# Substitutions in an antibody Fv against SWAP1

The target was Arabidopsis thaliana SUPPRESSOR-OF-WHITE-APRICOT/SURP RNA-binding domain containing protein 1 (SWAP1).

Target sequence: LPADVAMELNGVLGNLNGTKESIKSAKIWFMQRSPFAPALAEALRDRVFAMDDSDRQMHIVYLANDILFDSLQRRTNLHEFDNEALAFRPILGSMLGRIYHFPQNKEENQSRLEKILQFWASKEVFDQDTISSLEKEMKSGP

Starting Fv, numbered sequentially along each chain: VH: QVQLQESGPGLVKPSQTLSLTCTVSGYSFTDYYIHWVRQAPGQGLEWMGSINPSGGSTSYNQKFKDRLTISKDTSKNQVVLTMTNMDPVDTATYYCARDLYFGPYYFDYWGHGTLVTVSS VL: DIVMTQTPLSLPVTPGEPASISCRASQSVSSYLAWYQQKPGQAPRLLIYDASNRATGIPPRFSGSGYGTDFTLTINNIESEDAAYYFCQQYDNWPYTFGEGTKVEIK

In silico complex, binder last:
């Protein structure tokens, strides 16, 4: 990950809060750097592990969701995952698991994460086998 | 079943402060953003602002930011709009509406609205 | 702010006929456009989201199309209960903005 992109990411995540406008701004920034999507997704997962505030952790999940929905609308082959879906797939299980087992707001966040997985399944962001695998990873822990 | 219900005074005098309450039921209060939208008689709809009831983060249309506060009371499943220095041009029906906490940015359920008239 | 212009503002219809309502944005909103129906004294009802997707429970006679700046709501085979106000909303950029609405009336 280039040093200038990593520095920009820190600024973007520093401005991230619970408003949809901040999440959309961060998503626009991310999508403009689509060639770096795998490294950026890993950085988001790593940031979730470094955080000690589940509200801020959930903001990153909301960002990932917004990115996945934007990329879904651009998908050209319904039988293959798009670039951003492929970038996020390997890191989502551990990212969600970190939050699922985090003590702050645990029950509330567990319910939200389960709903997010169901939402992704219903909109076919990922296929059912992938959703089942993510749910198993999430509940088993990081 | 999902319900949103606005309540508050129907008449406010110029320069006074308006307080409206949106009471929600039929779903988990913290799962959806609540927005306020108003409609002057014979005119279009105007987005005013929103709150994330989970953490209380707010967004405001810049047109209103100096007069508008949106707050919540989680124990009552309520969102409160407070707007200072009311003027006759603020006469409108005020709606609350909900928006999924992630994904699409449109409103799937609305309240029935409450008419607020601003006159002396 | 993105200005949403609806045409026509009033649309008299006969049951069984099709109807079309246009919504134009002052700059591109991609596909981030919704359509709502509002009957007098009632809450608005979501019809179409993301320009072309019907909301849950919306009959197939309602359809949406468009991308960028020009959008259309089409009601095929108008029924008497379709008499209402219809308005579009963009959600590409803050503040969210709405069209002024189209009154559909049975003539």
């Amino acid at each position: 990950l280039p040093a200038d992109v990593a520095m920009e990411l820190n600024g973007v995540l520093g401005n991230l809060n619970g408003t949809k406008e901040s999440i959309k701004s961060a998503k626009i920034w991310f999508m403009q750097r689509s060639p770096f999507a795998p490294a950026l997704a890993e950085a988001l997962r790593d940031r979730v592990f470094a955080m000690d505030d589940s509200d801020r952790q959930m903001h990153i999940v909301y960002l990932a969701n917004d990115i996945l929905f934007d990329s879904l609308q651009r998908r050209t082959n319904l039988h293959e995952f798009d670039n951003e879906a492929l970038a996020f797939r390997p890191i989502l299980g551990s990212m969600l698991g970190r939050i699922y087992h985090f003590p702050q707001n645990k029950e509330e966040n567990q319910s939200r994460l389960e709903k997010i997985l169901q939402f992704w399944a219903s909109k076919e962001v990922f296929d059912q086998d992938t959703i089942s695998s993510l749910e198993k990873e999430m509940k088993s822990g990081p | 079943q999902v319900q949103l219900q606005e309540s508050g005074p129907g008449l406010v005098k110029p320069s006074q402060t308006l307080s409206l309450t949106c009471t929600v039921s039929g779903y988990s209060f913290t799962d959806y953003y609540i927005h306020w939208v108003r409609q002057a008689p014979g005119q279009g709809l105007e987005w005013m602002g929103s709150i994330n009831p989970s953490g209380g983060s707010t967004s405001y249309n810049q047109k209103f930011k100096d007069r508008l506060t949106i707050s919540k009371d989680t124990s009552k499943n309520q969102v409160v709009l407070t707007m200072t220095n009311m003027d006759p041009v603020d006469t409108a029906t005020y709606y609350c509406a909900r928006d999924l906490y992630f994904g699409p940015y449109y409103f799937d359920y609305w309240g029935h609205g409450t008419l607020v008239t601003v006159s002396s | 702010d993105i200005v949403m212009t609806q045409t026509p503002l009033s649309l008299p219809v006969t049951p069984g006929e099709p109807a079309s309502i246009s919504c134009r944005a002052s700059q591109s909103v991609s596909s981030y456009l919704a359509w709502y129906q509002q009957k007098p004294g009632q809450a608005p009802r979501l019809l179409i989201y993301d320009a072309s997707n019907r909301a849950t429970g919306i009959p197939p006679r309602f359809s949406g199309s468009g991308y960028g700046t020009d959008f259309t709501l089409t009601i095929n085979n108008i029924e008497s209960e379709d008499a209402a106000y219809y308005f579009c909303q963009q959600y590409d950029n803050w503040p969210y903005t709405f069209g002024e609405g189209t009154k559909v009336e049975i003539k």

Nothing here was measured: both the structures and the binding outcomes were predictions.

## Heavy-chain P104Q

P104Q seemed to leave predicted affinity higher and was carried forward. In CDR-H3, glutamine kept proline's backbone hydrogen bond to target Lys20, but both this position and heavy-chain Leu100 stopped packing against target Phe119. Those contacts did not explain the gain.

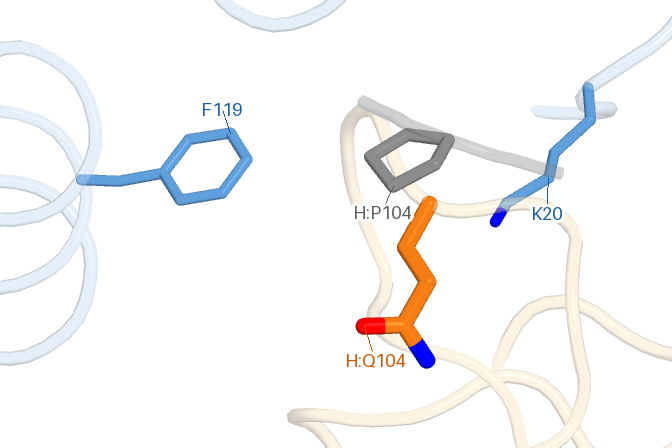
Heavy-chain P104Q, with the old side chain gray, the new one orange, and target Lys20 and Phe119 blue. Dashes in these pictures mark polar contacts in a single prediction; the text follows the consensus of the predictions, so the two can differ.

## Heavy-chain S50D + Q104E

This pair neither helped nor hurt modelled binding and was not kept. CDR-H2 position 50 made no lasting target contact as either residue. Glu104 kept the backbone bond, packed against target Phe119 and formed a salt bridge with Lys123, without net benefit to the variant.

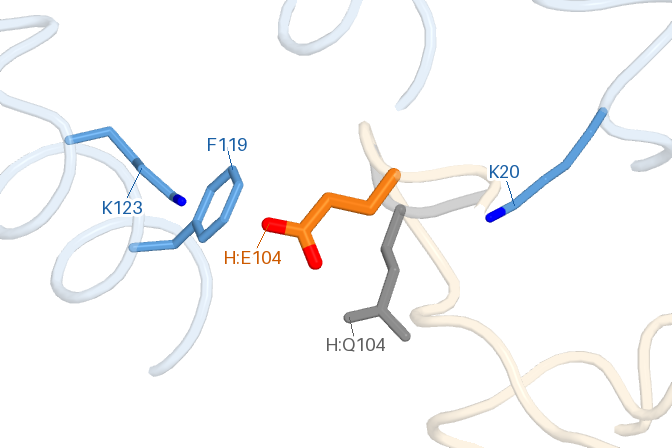
Heavy-chain Q104E with target Lys20, Phe119 and Lys123.

## Heavy-chain S57Y + Q104E

Predicted affinity after S57Y + Q104E was reduced. In CDR-H2, Ser57 had hydrogen-bonded to the backbone of target Asn17; tyrosine instead lay against Asn17, Gly18, Thr19 and His59. Glu104 added packing with target Phe69. Trading a polar bond for bulk may have hurt, though neither substitution was tested alone.

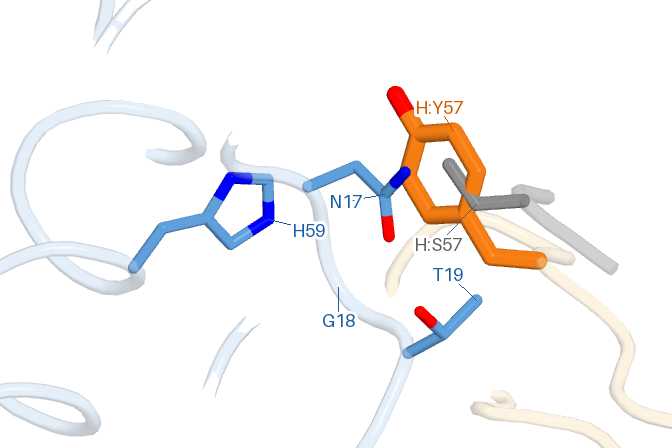
Heavy-chain S57Y with target Asn17, Gly18, Thr19 and His59.

## Heavy-chain D99E + Q104E

The computed effect on binding was unfavorable. In CDR-H3, Glu99 retained aspartate's salt bridge to target Lys20 and packed against it, while Glu104 met Phe119 but lost its backbone bond to Lys20. The longer acid at 99 possibly disturbed the loop's fit around that lysine.

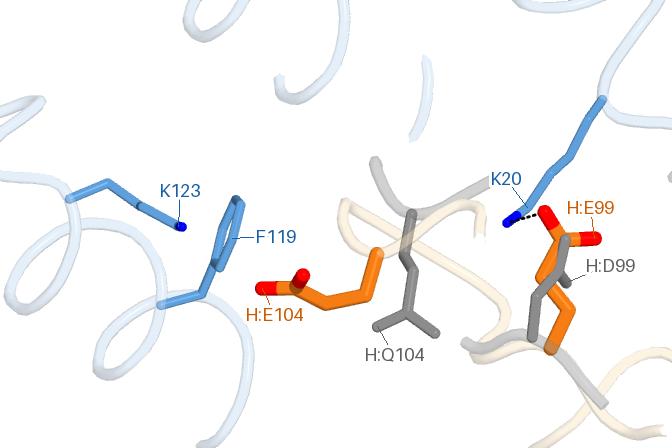
Heavy-chain D99E + Q104E with target Lys20, Phe119 and Lys123.

## Heavy-chain Y33W + Q104E

This variant was expected to grip more loosely than the best design so far. In CDR-H1, tryptophan packed against target Thr19 and Lys20 but lacked tyrosine's hydrogen bond to the Gly18 backbone. Heavy-chain Asp31 also lost its salt bridge to target Arg112. New contacts, including a bridge from Glu104 to target Lys123, apparently did not compensate.

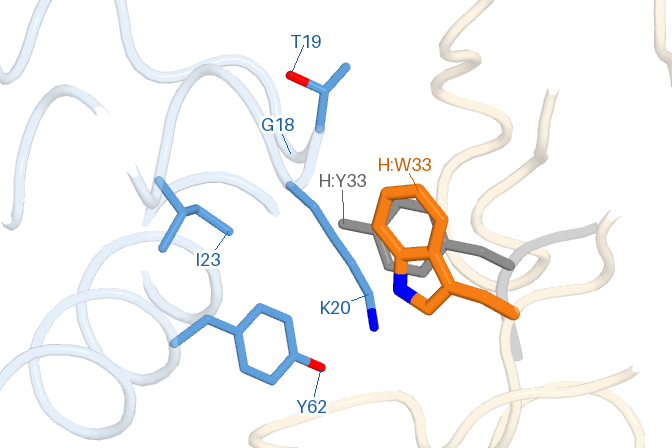
Heavy-chain Y33W with target Gly18, Thr19 and Lys20.

## Heavy-chain S57D

For predicted binding, S57D was highly beneficial, and it joined P104Q in the best design so far. Serine's hydrogen bond to the target Asn17 backbone gave way to one with the Gly18 backbone, and aspartate packed against both residues. Heavy-chain Tyr101 also gained contact with target Ile116. A short carboxylate probably suited this target loop because it can accept a backbone hydrogen bond at close range.

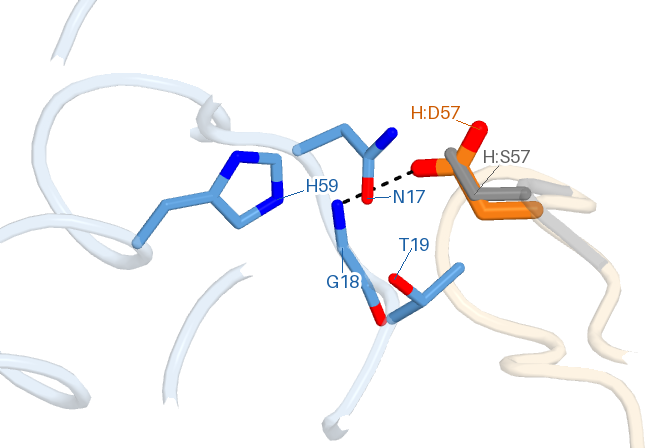
Heavy-chain S57D with target Asn17, Gly18, Thr19 and His59.

## Heavy-chain S54R + D57T and light-chain W94F

These substitutions appeared to leave predicted affinity where it was and were not adopted. In CDR-H2, Ser54 had only grazed the target, whereas arginine formed salt bridges with target Asp55 and Glu108. Thr57 exchanged aspartate's contacts for a bond to the target Asn17 backbone, and CDR-L3 Phe94 lost tryptophan's packing against target Lys24. Gains and losses may have cancelled.

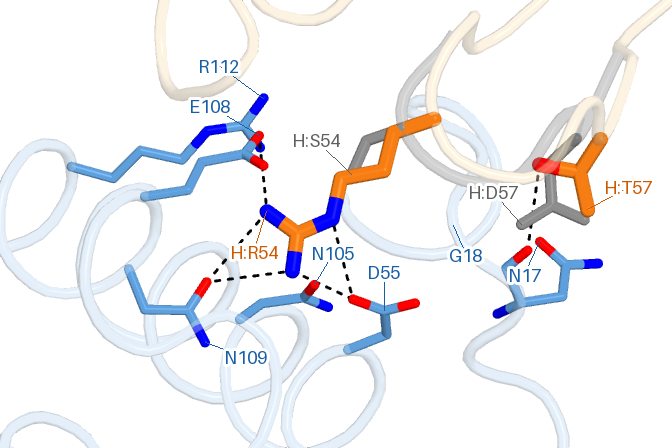
Heavy-chain S54R + D57T with target Asn17, Gly18, Asp55 and Glu108.

## Heavy-chain D31Q + Y33W + T58L

This combination hurt modelled binding. Neutralizing CDR-H1 Asp31 removed salt bridges to target Arg112 and Lys115, while CDR-H2 position 58 only brushed target Thr19 before and after. Heavy-chain positions 33, 52 and 57 all lost their hydrogen bonds to the target Gly18 backbone. Either set of losses could have explained the decline.

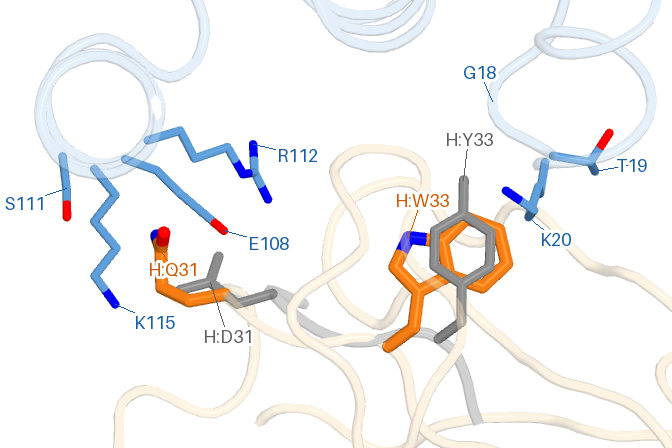
Heavy-chain D31Q + Y33W with target Gly18, Lys20, Arg112 and Lys115.

## Heavy-chain Y101F and light-chain D92E

Computed affinity after this pair was essentially unchanged, so neither was kept. CDR-H3 Phe101 lost tyrosine's bond to the target Arg112 backbone but still packed against Tyr62, Arg112 and Ile116, adding Lys115. CDR-L3 Glu92 preserved aspartate's backbone bond and salt bridge to target Lys24. The ring at 101 seemed to matter more than its hydroxyl.

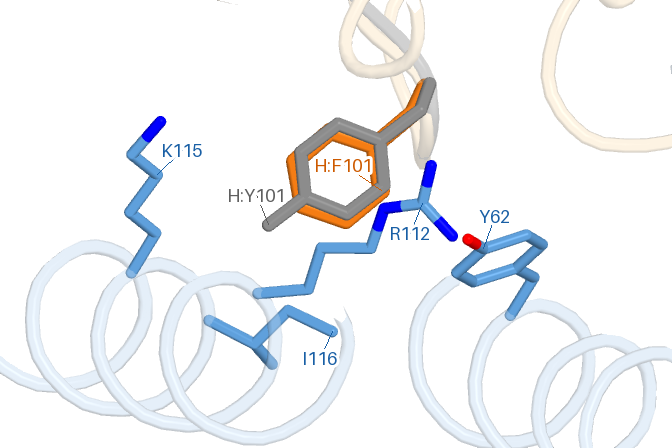
Heavy-chain Y101F with target Tyr62, Arg112, Lys115 and Ile116.

## Heavy-chain D57Q

The predicted effect of D57Q on binding was unfavorable. Glutamine still rested against target Gly18, but lost the hydrogen bond to its backbone and the packing with Asn17. This single substitution supported a preference for aspartate, although it could not separate length from charge.

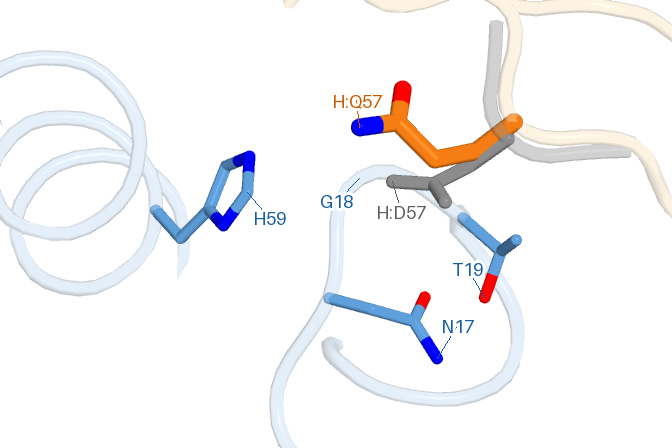
Heavy-chain D57Q with target Asn17, Gly18, Thr19 and His59.

## Heavy-chain S54R and light-chain W94F

With both substitutions, the binder was expected to grip more tightly, and it became the best design so far. Arg54 replaced serine's glancing contact with salt bridges to target Asp55 and Glu108 and a hydrogen bond to Asn109, despite positive Arg112 nearby. Phe94, like tryptophan, packed against target Lys20, Glu21 and Lys24.

The contacts pointed toward arginine, but neither substitution was isolated. The earlier variant with this pair differed only by heavy-chain D57T, suggesting that losing Asp57 had masked the benefit.

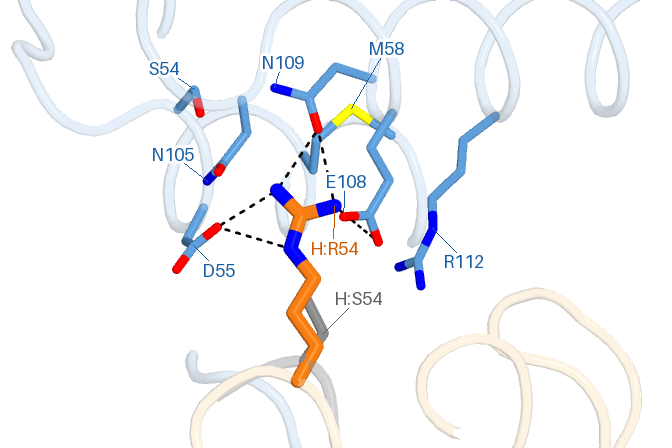
Heavy-chain S54R with target Asp55, Glu108, Asn109 and Arg112.

## Light-chain S31E + F94R

For predicted binding, this pair was severely detrimental. CDR-L1 Glu31 kept serine's hydrogen bond to target Gln73. Arg94 packed only against target Glu21, losing phenylalanine's contacts with Lys20 and Lys24. An aromatic ring can lie along lysine's hydrocarbon stem, whereas arginine's positive charge was plausibly repelled.

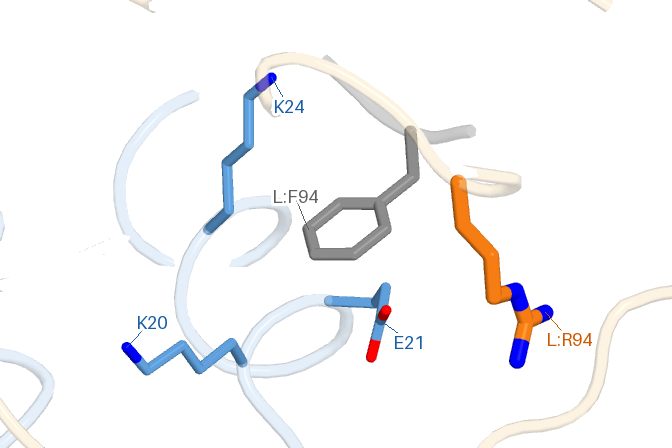
Light-chain F94R with target Lys20, Glu21 and Lys24.

## Heavy-chain Y101W + Q104E

This variant seemed to leave modelled affinity lower. Trp101 added packing with target Ile116 and lost the bond to the Arg112 backbone, while Glu104 added contact with target Phe119. The Phe101 variant had tolerated losing that bond, so tryptophan's bulk or Glu104's charge was a likelier cause.

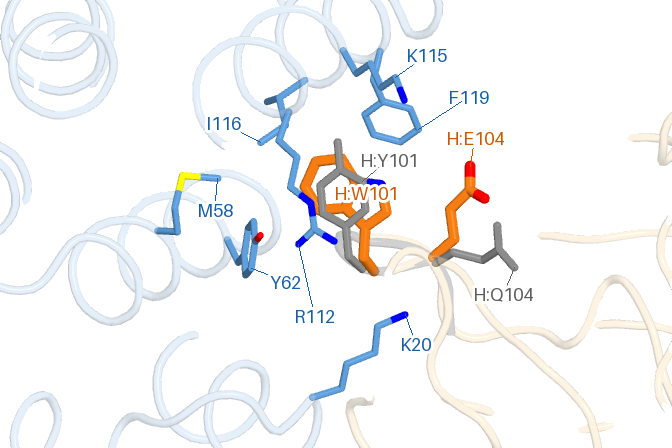
Heavy-chain Y101W + Q104E with target Lys20, Tyr62, Arg112, Ile116 and Phe119.

## Heavy-chain N52H + D57Q + Q104E

Together these greatly hurt predicted binding. CDR-H2 His52 kept asparagine's bond to the target Gly18 backbone and added packing there. Gln57 left Gly18 for target Asn17 and Thr19, and Glu104 again met target Phe119. Losing Asp57 probably contributed, but the contacts did not explain the size of the drop.

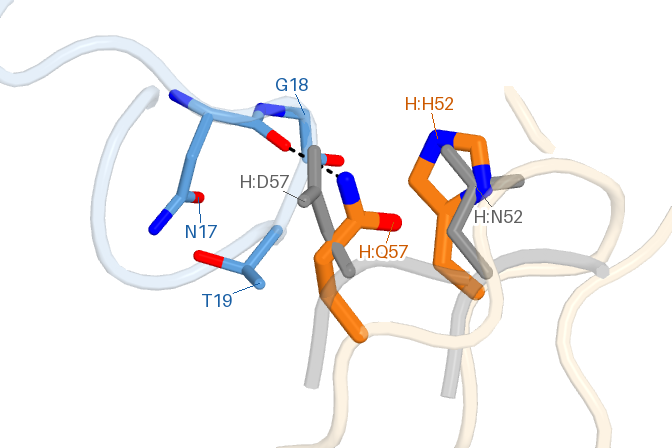
Heavy-chain N52H + D57Q with target Asn17, Gly18 and Thr19.

## Final design: heavy-chain S54R + S57D + P104Q and light-chain W94F

The overall best design was predicted to bind far better than the start, with a confidently modelled interface.

Final sequence: VH: QVQLQESGPGLVKPSQTLSLTCTVSGYSFTDYYIHWVRQAPGQGLEWMGSINPRGGDTSYNQKFKDRLTISKDTSKNQVVLTMTNMDPVDTATYYCARDLYFGQYYFDYWGHGTLVTVSS VL: DIVMTQTPLSLPVTPGEPASISCRASQSVSSYLAWYQQKPGQAPRLLIYDASNRATGIPPRFSGSGYGTDFTLTINNIESEDAAYYFCQQYDNFPYTFGEGTKVEIK

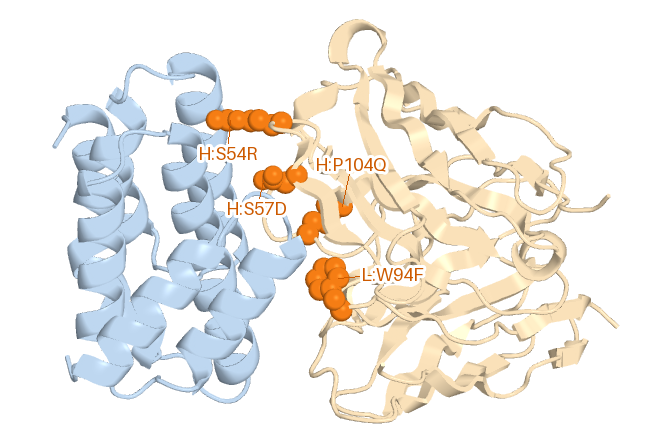
The final complex, with the target pale blue, the binder pale orange and side chains differing from the start as orange spheres.

## What SWAP1 wanted from a binder

The predictions most clearly favored a short acid, heavy-chain Asp57, bonding to the target Gly18 backbone alongside heavy-chain Tyr33 and Asn52. Target Lys20 was held by heavy-chain Asp99 and the CDR-H3 backbone, where Gln104 outperformed proline. Heavy-chain aromatics Tyr101 and Phe102 covered the patch around target Tyr62, and heavy-chain Asp31 paired with target Arg112. Heavy-chain Arg54, reaching target Asp55 and Glu108, was favored together with light-chain Phe94 against target Lys20 and Lys24.

The predictions argued against replacing heavy-chain Asp57. On evidence from combined substitutions only, they also disfavored larger side chains at heavy-chain 33, 52, 99 and 101 and a positive charge at light-chain 94. No variant containing heavy-chain Q104E improved predicted binding, even when it added a salt bridge.